A binder at this site on the Saprospirales NUDIX domain-containing protein must cover strands and loops in which arginines, acidic groups and asparagines lie among a few nonpolar patches. The chemical problem is to bury those patches while giving the nearby charges and backbone suitable partners. The structures and binding effects described here all came from computation, with nothing measured.

Target sequence: MANYIQTLRNLVGNRTIIHPAARIILENEAGEILLIRRKDNGRWGLIAGGLEEGEDITSCIIREVREETGLVIREPEGIGLSTRPETESVTYPNGDQVQYFTVVFYARHWTGELRMETDQTHEARFFPKDRLPELPPNEAPSLAWLEEYKQTGKFIIA

The starting 90-residue minibinder: MTEIEKEYRKLAKKLIKFAKKFIKADLKDEDAVSSLSKEYKEIEKEHIELFLSDPENEGVPIFGEAMDELIMVGPLKGGKKAIEILEKLL

Computed backbone of the complex, before any changes:
């Protein structure tokens, strides 16, 4: 079944779709960050996905984590909104344009066993913060936001 | 130079050529977009085959970064940045 964005695209053509999404930082007890390696380009990145009909944004990120890793996160905490078109927009070669409005989450607690490979993910792995692979440009700022959030407790809007 | 490094060099040249077209493209021109989409999918398929054959090859993250920049920053800025990154594979 086509996802929500695909269905909407069929109705509106090439026009930019503005879409809610979520991204999450998972940190283990050693302070390491969970990254997934995407099958479609081999690049490491944070877990992220778009909102689907019938769910709120918290349910969205819980679903995305489970789909990509098998983990069931507990008490994800919103730390900010990433809304700048320059960092949250995608122009696909087929002309499709999406501008995301992304809630950035943080979680430290989960149950379940990490699956090393899923339908969308080649590998999932925890990385020490000082040895992270290069992240996509829209995701790298989220790690700096986490440190600011931990120090201030303030929800970030950028 | 290993065989997979040679393959990434060839593929980088293909994506550079694609990026130059994408920078100049009129995204409202359906024929141009269809041609670009087909070309990109062929390049993407080749990259995935190379990635799965040797996931730890240094070319994988470099090529993936270029692909991400190409679409995430937009055709002009993204295309120029992608070309800069791909030159590492030449």
């Amino acid at each position: 079944m086509a996802n929500y964005i695909q269905t909407l695209r069929n109705l509106v053509g090439n026009r930019t779709i503005i879409h809610p999404a979520a991204r999450i930082i998972l940190e283990n007890e050693a302070g390491e960050i969970l990254l997934i390696r995407r099958k479609d380009n081999g690049r490491w990145g944070l877990i992220a996905g778009g909102l689907e009909e019938g769910e709120d944004i918290t349910s969205c990120i819980i679903r995305e984590v489970r789909e990509e890793t098998g983990l069931v996160i507990r008490e994800p905490e919103g730390i900010g909104l990433s809304t700048r078109p320059e960092t949250e927009s995608v122009t696909y070669p087929n002309g499709d344009q999406v501008q995301y409005f992304t809630v950035v989450f943080y979680a430290r607690h989960w149950t379940g066993e990490l699956r090393m490979e899923t339908d969308q993910t080649h590998e999932a792995r925890f990385f020490p913060k000082d040895r992270l692979p290069e992240l996509p440009p829209n995701e790298a700022p989220s790690l700096a936001w986490l440190e600011e959030y931990k120090q201030t407790g303030k929800f970030i809007i950028a | 130079m290993t065989e997979i490094e040679k393959e990434y060099r060839k593929l980088a040249k293909k994506l550079i050529k694609f990026a130059k077209k994408f920078i100049k493209a009129d995204l409202k021109d359906e024929d141009a977009v269809s041609s670009l989409s087909k070309e990109y999918k062929e390049i993407e398929k080749e990259h995935i085959e190379l990635f799965l054959s040797d996931p730890e090859n240094e070319g994988v993250p470099i090529f993936g970064e270029a692909m991400d920049e190409l679409i995430m920053v937009g055709p002009l800025k993204g295309g120029k940045k992608a070309i800069e990154i791909l030159e590492k594979l030449l």

The first candidate, H47L, was predicted to bind far less favorably than the parent sequence. In the binder's second helix, H47 had rested against target N41 and hydrogen-bonded to its backbone. Leucine cannot make that bond, and the variant could not be placed reliably.

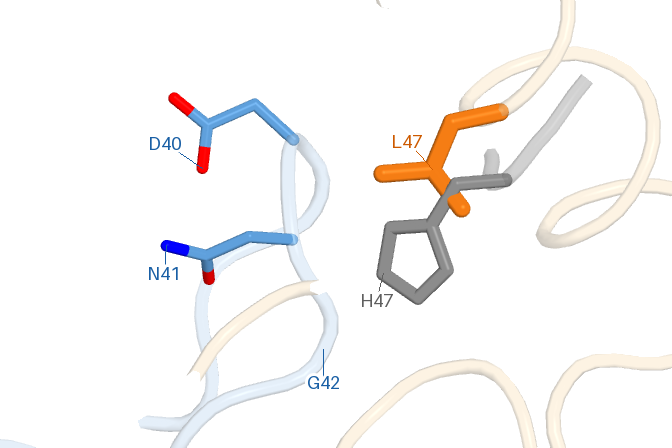
H47L near target D40, N41 and G42, with the old side chain gray, the new one orange and target residues blue. In every panel, a dashed line is a polar contact in that particular model; the text counts only contacts that most of the models share.

With V33L, F51Y and E65R, predicted recognition of the target was about equal to the parent's. Binder L33 still touched target N94, while Y51 kept the phenylalanine's contacts and added a hydrogen bond to the backbone of target R38. R65 turned a like-charge pairing with target E134 into a salt bridge. The contacts did not explain the lack of gain, and the edits were dropped.

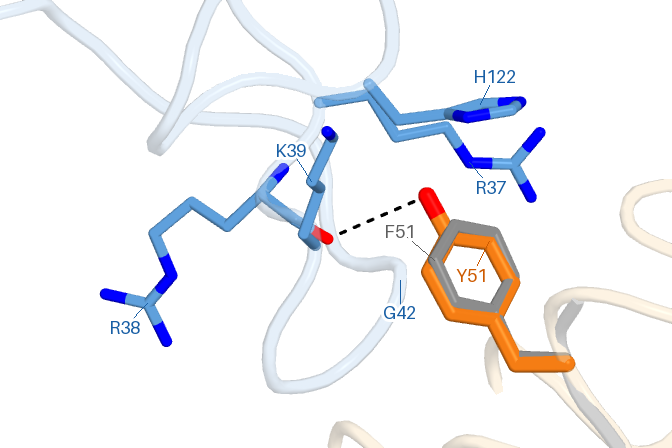
F51Y beside target R37, R38, K39, G42 and H122.

Bearing Y40M, D68Q and I71W, the binder was predicted to bind far less strongly. Its Y40 had covered target P93, D68 had formed salt bridges with target R38 and R43, and I71 had lain across target V90, Y92 and P93. Lost charge or added bulk may have been responsible, but no dependable complex emerged to inspect.

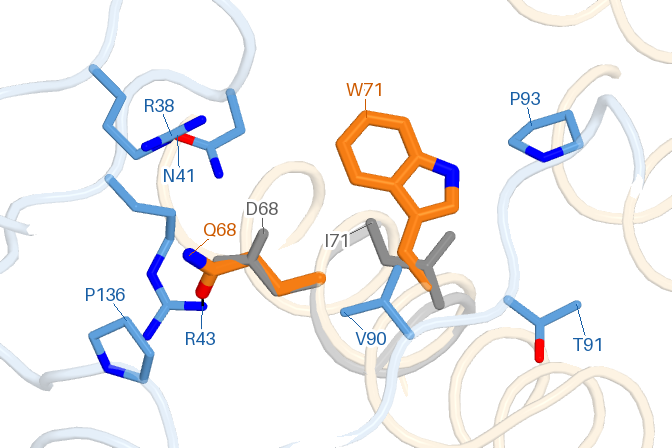
I71W and D68Q near target R38, N41, R43, V90, T91 and P93.

Incorporating H47Y reduced predicted affinity and left the binding mode uncertain. Tyrosine can hydrogen-bond, but its longer reach probably did not suit the backbone of target N41. Together with the leucine result, this suggested that both histidine's size and its polarity mattered.

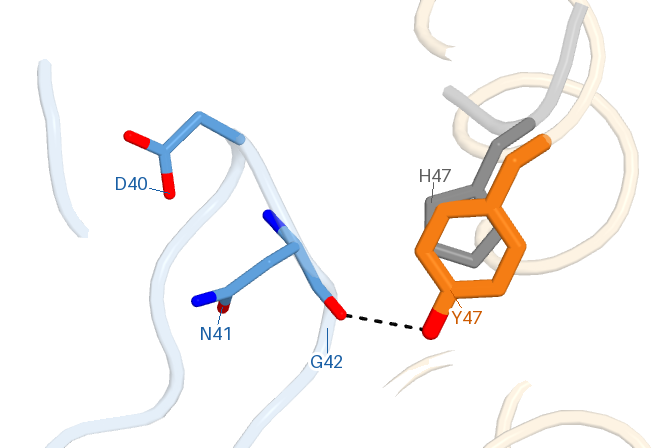
H47Y beside target D40, N41 and G42.

With I48Y, the binder was expected to engage the target more readily. This second-helix position shifted its contact from target D40 to K39, which binder F51 stopped touching. An aromatic ring plausibly made a good surface for the lysine's long hydrocarbon stem. This candidate became the parent sequence.

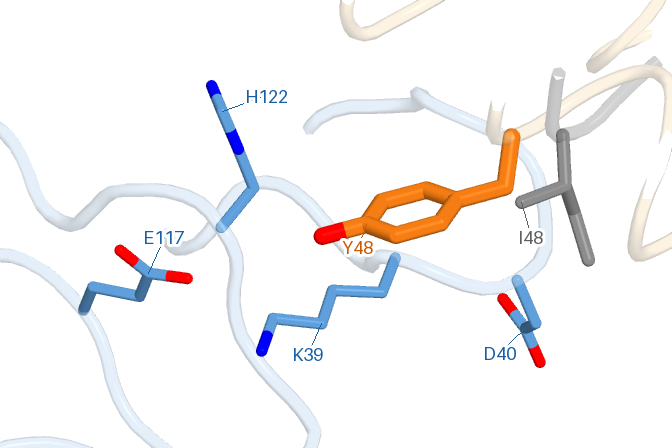
I48Y among target K39, D40, E117 and H122.

Variant F51W, E65I, E69F and I71E showed a large loss in computed affinity, with no trustworthy placement. Binder F51 had fitted against target R37, G42 and H122, E65 had touched target R43, and E69 had only grazed target P137. Tryptophan may have crowded its site, or E71 may have put charge on the nonpolar patch around target P93; no edit was isolated.

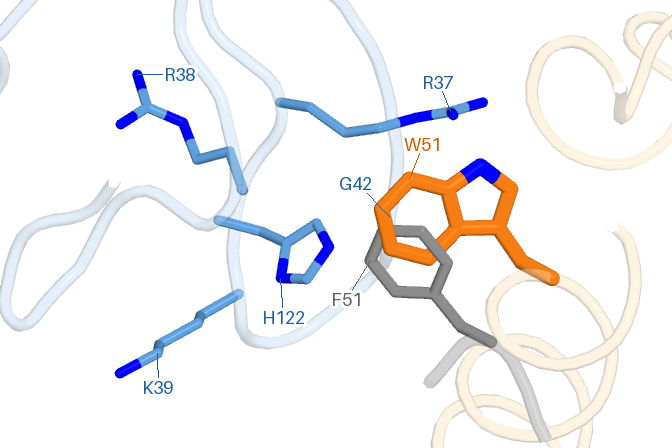
F51W beside target R37, R38, K39, G42 and H122.

The Y48T, L52I, E65H and D68S candidate was predicted to bind less favorably than the parent. Binder T48 exchanged ring contact with target K39 for a hydrogen bond to its backbone, while I52 and H65 made little contact. S68 hydrogen-bonded to target R43 but gave up both salt bridges, and binder H47 lost its bond to target N41. Small polar groups seemed poor compensation for the ring and the charge.

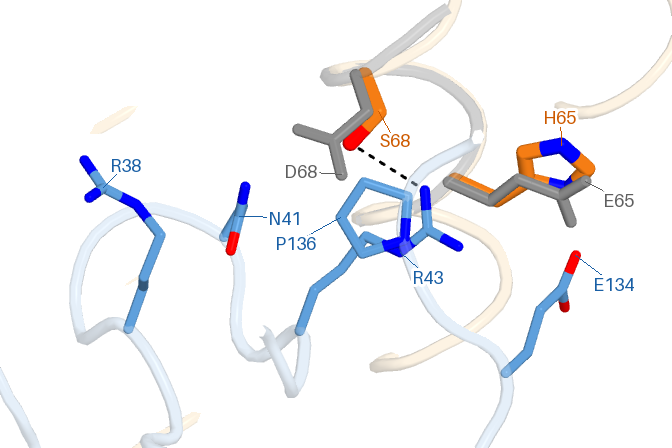
D68S and E65H near target R38, N41, R43 and E134.

With F51Y alone, predicted recognition was far poorer, and the model found no convincing complex. The extra hydroxyl had been accommodated beside target R37, G42 and H122 in the earlier triple edit, when binder position 48 was isoleucine. Its cost therefore appeared to depend on context, perhaps on the neighboring Y48.

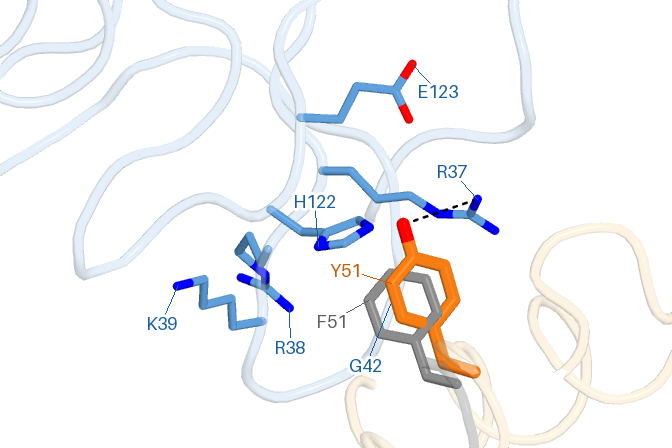
F51Y among target R37, R38, K39, G42, H122 and E123.

Bearing F51L, the binder was expected to bind less strongly. Leucine only brushed target R37 and G42 and no longer reached H122. Hydrogen bonds from binder H47 to target N41 and from the P55 backbone to target R37 also disappeared, suggesting that the flat ring had helped seat this whole region.

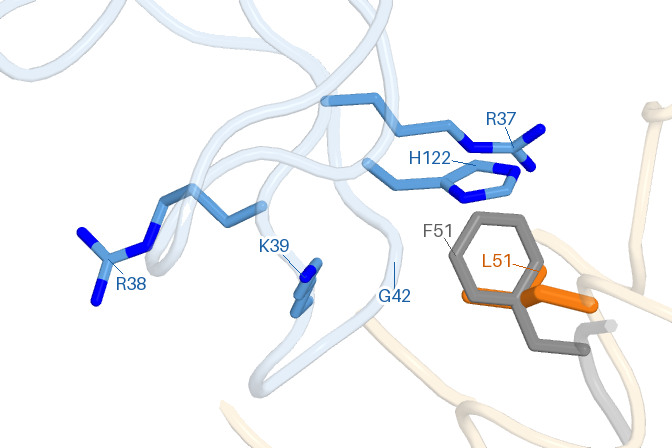
F51L beside target R37, R38, K39, G42 and H122.

Incorporating Y40F, M67G and D68Q sharply reduced predicted affinity, leaving no reliable arrangement. The edits removed a hydroxyl from the ring over target P93, the side chain against target N41, and the charge facing target R38 and R43. Glycine may also have loosened the binder's third helix. D68Q had now featured in two large losses, though never alone.

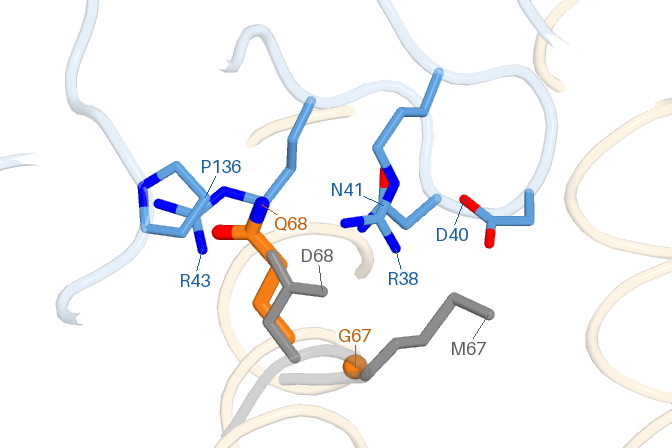
D68Q and M67G, laid onto the earlier design's pose, near target R38, D40, N41 and R43.

Given S37D, E65R and I71L, the binder was predicted to bind more readily. Its D37 touched target P93 as well as N94, and R65 again formed a salt bridge with target E134. L71 kept the backbone hydrogen bond to target T91 and the contact with P93, but left V90 and Y92. Binder H47 lost its bond to target N41. Charge matching may have helped, although E65R had brought no net gain in its earlier combination. All three edits were carried forward.

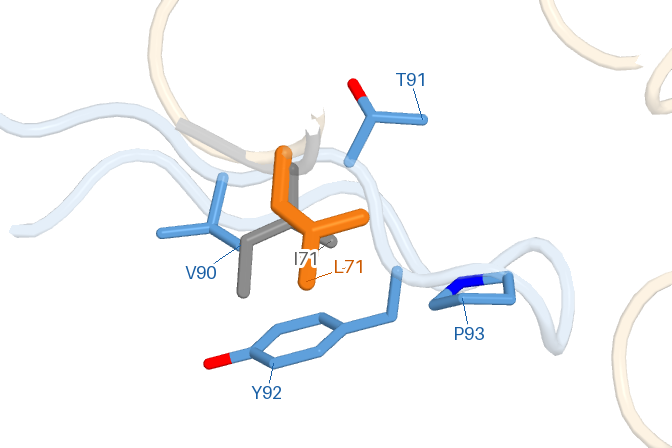
I71L beside target V90, T91, Y92 and P93.

Variant K28D, V33L, P61S and M72R gave a gain in computed affinity. In the binder's loops, D28 and R72 turned simple contacts with target N14 and N138 into hydrogen bonds, and R72 still lay against target P137. L33 extended to target G95, while S61 made no lasting contact. Binder H47 regained its bond to target N41 as D68 lost its own. Polar partners plausibly suited the asparagines, and the whole set joined the parent sequence.

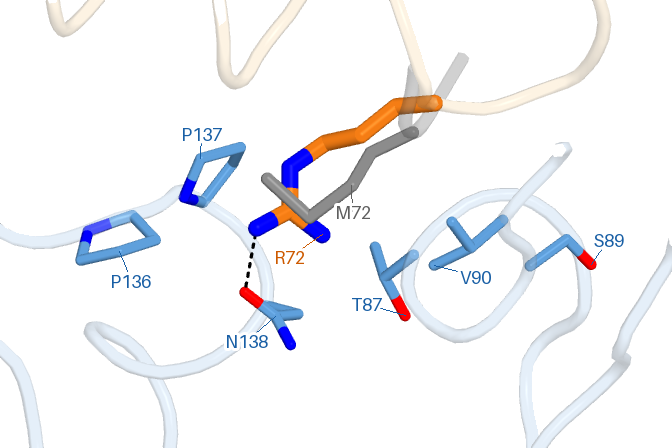
M72R near target S89, V90, P136, P137 and N138.

The F18V, L27Q and P55W candidate was computed to bind far less favorably. Binder V18 lost a marginal contact with target P93, and W55 kept the backbone bond to target R37. Q27 left target Q97 and bonded through its backbone to target N14, while binder D28 lost its bond there. These modest changes hardly explained the size of the loss; the binder's own fold may have suffered.

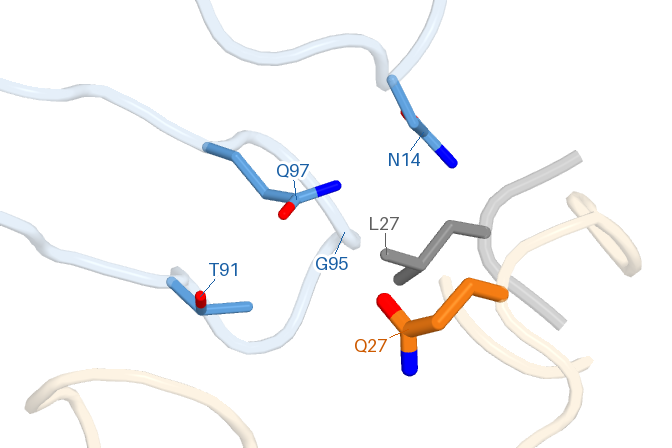
L27Q near target N14, T91, G95 and Q97.

With L36M, L52K and E84K, predicted recognition improved. Binder M36 and K52 only skimmed target P93 and H122, respectively, as the leucines had, and K84 stayed off the interface. Binder Y48 gained a hydrogen bond to target H122, so the benefit may have been indirect. These edits were kept.

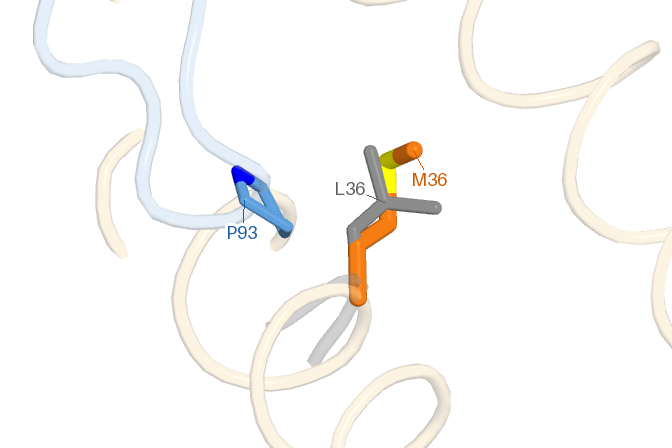
L36M beside target P93.

Bearing Y48N, F51Y, L71I and R72F, the binder was predicted to bind far less strongly. Its N48 kept the bond to target H122 but lost K39, and Y51 lost target G42. I71 and F72 both reached target V90, but F72 could not hydrogen-bond to target N138. The salt bridge from binder E56 to target R37 and the backbone bond from binder V73 to target S89 also vanished. Extra nonpolar contact apparently did not repay these losses.

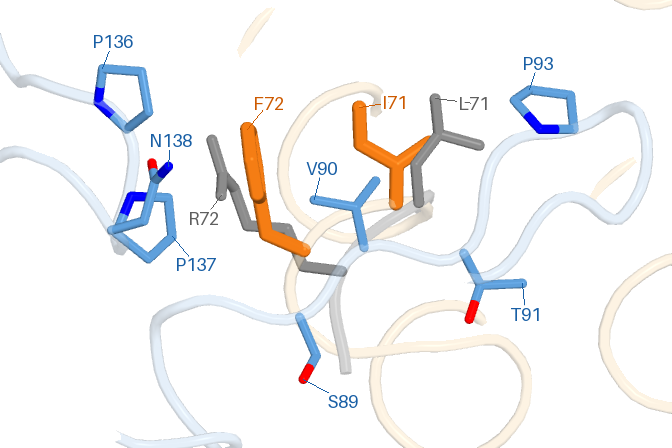
R72F and L71I near target S89, V90, T91, P93, P137 and N138.

The best design overall was the parent completed by L36M, L52K and E84K. It had a confidently modelled interface and far better predicted binding than the start.

Final sequence: MTEIEKEYRKLAKKLIKFAKKFIKADLDDEDALSSMDKEYKEIEKEHYELFKSDPENEGVSIFGRAMDELLRVGPLKGGKKAIKILEKLL

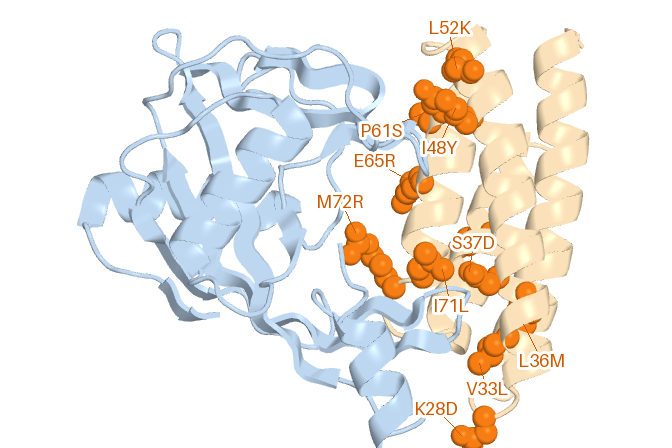
The final complex, with the target pale blue, the binder pale orange and side chains that differ from the start as orange spheres.

The predictions favor three side chains on the binder's second helix: histidine at 47 for the backbone of target N41, tyrosine at 48 for target K39 and H122, and phenylalanine at 51 against target R37, G42 and H122. These had the clearest support, from single edits. Avoid leucine or tyrosine at 47, leucine at 51, and tyrosine at 51 when Y48 is present.

With less certainty, they favor matched charges: binder E56 for target R37, D68 and E69 for target R43, and R65 for target E134. Around target P93 they favor binder Y40 and a medium aliphatic residue at 71, with the backbones of 71 and 73 bonded to target T91 and S89. Target N14 and N138 appear to suit polar partners such as binder D28 and R72. Neutralizing D68, or putting great bulk or charge at 71, is best avoided, though those edits were only seen in combination.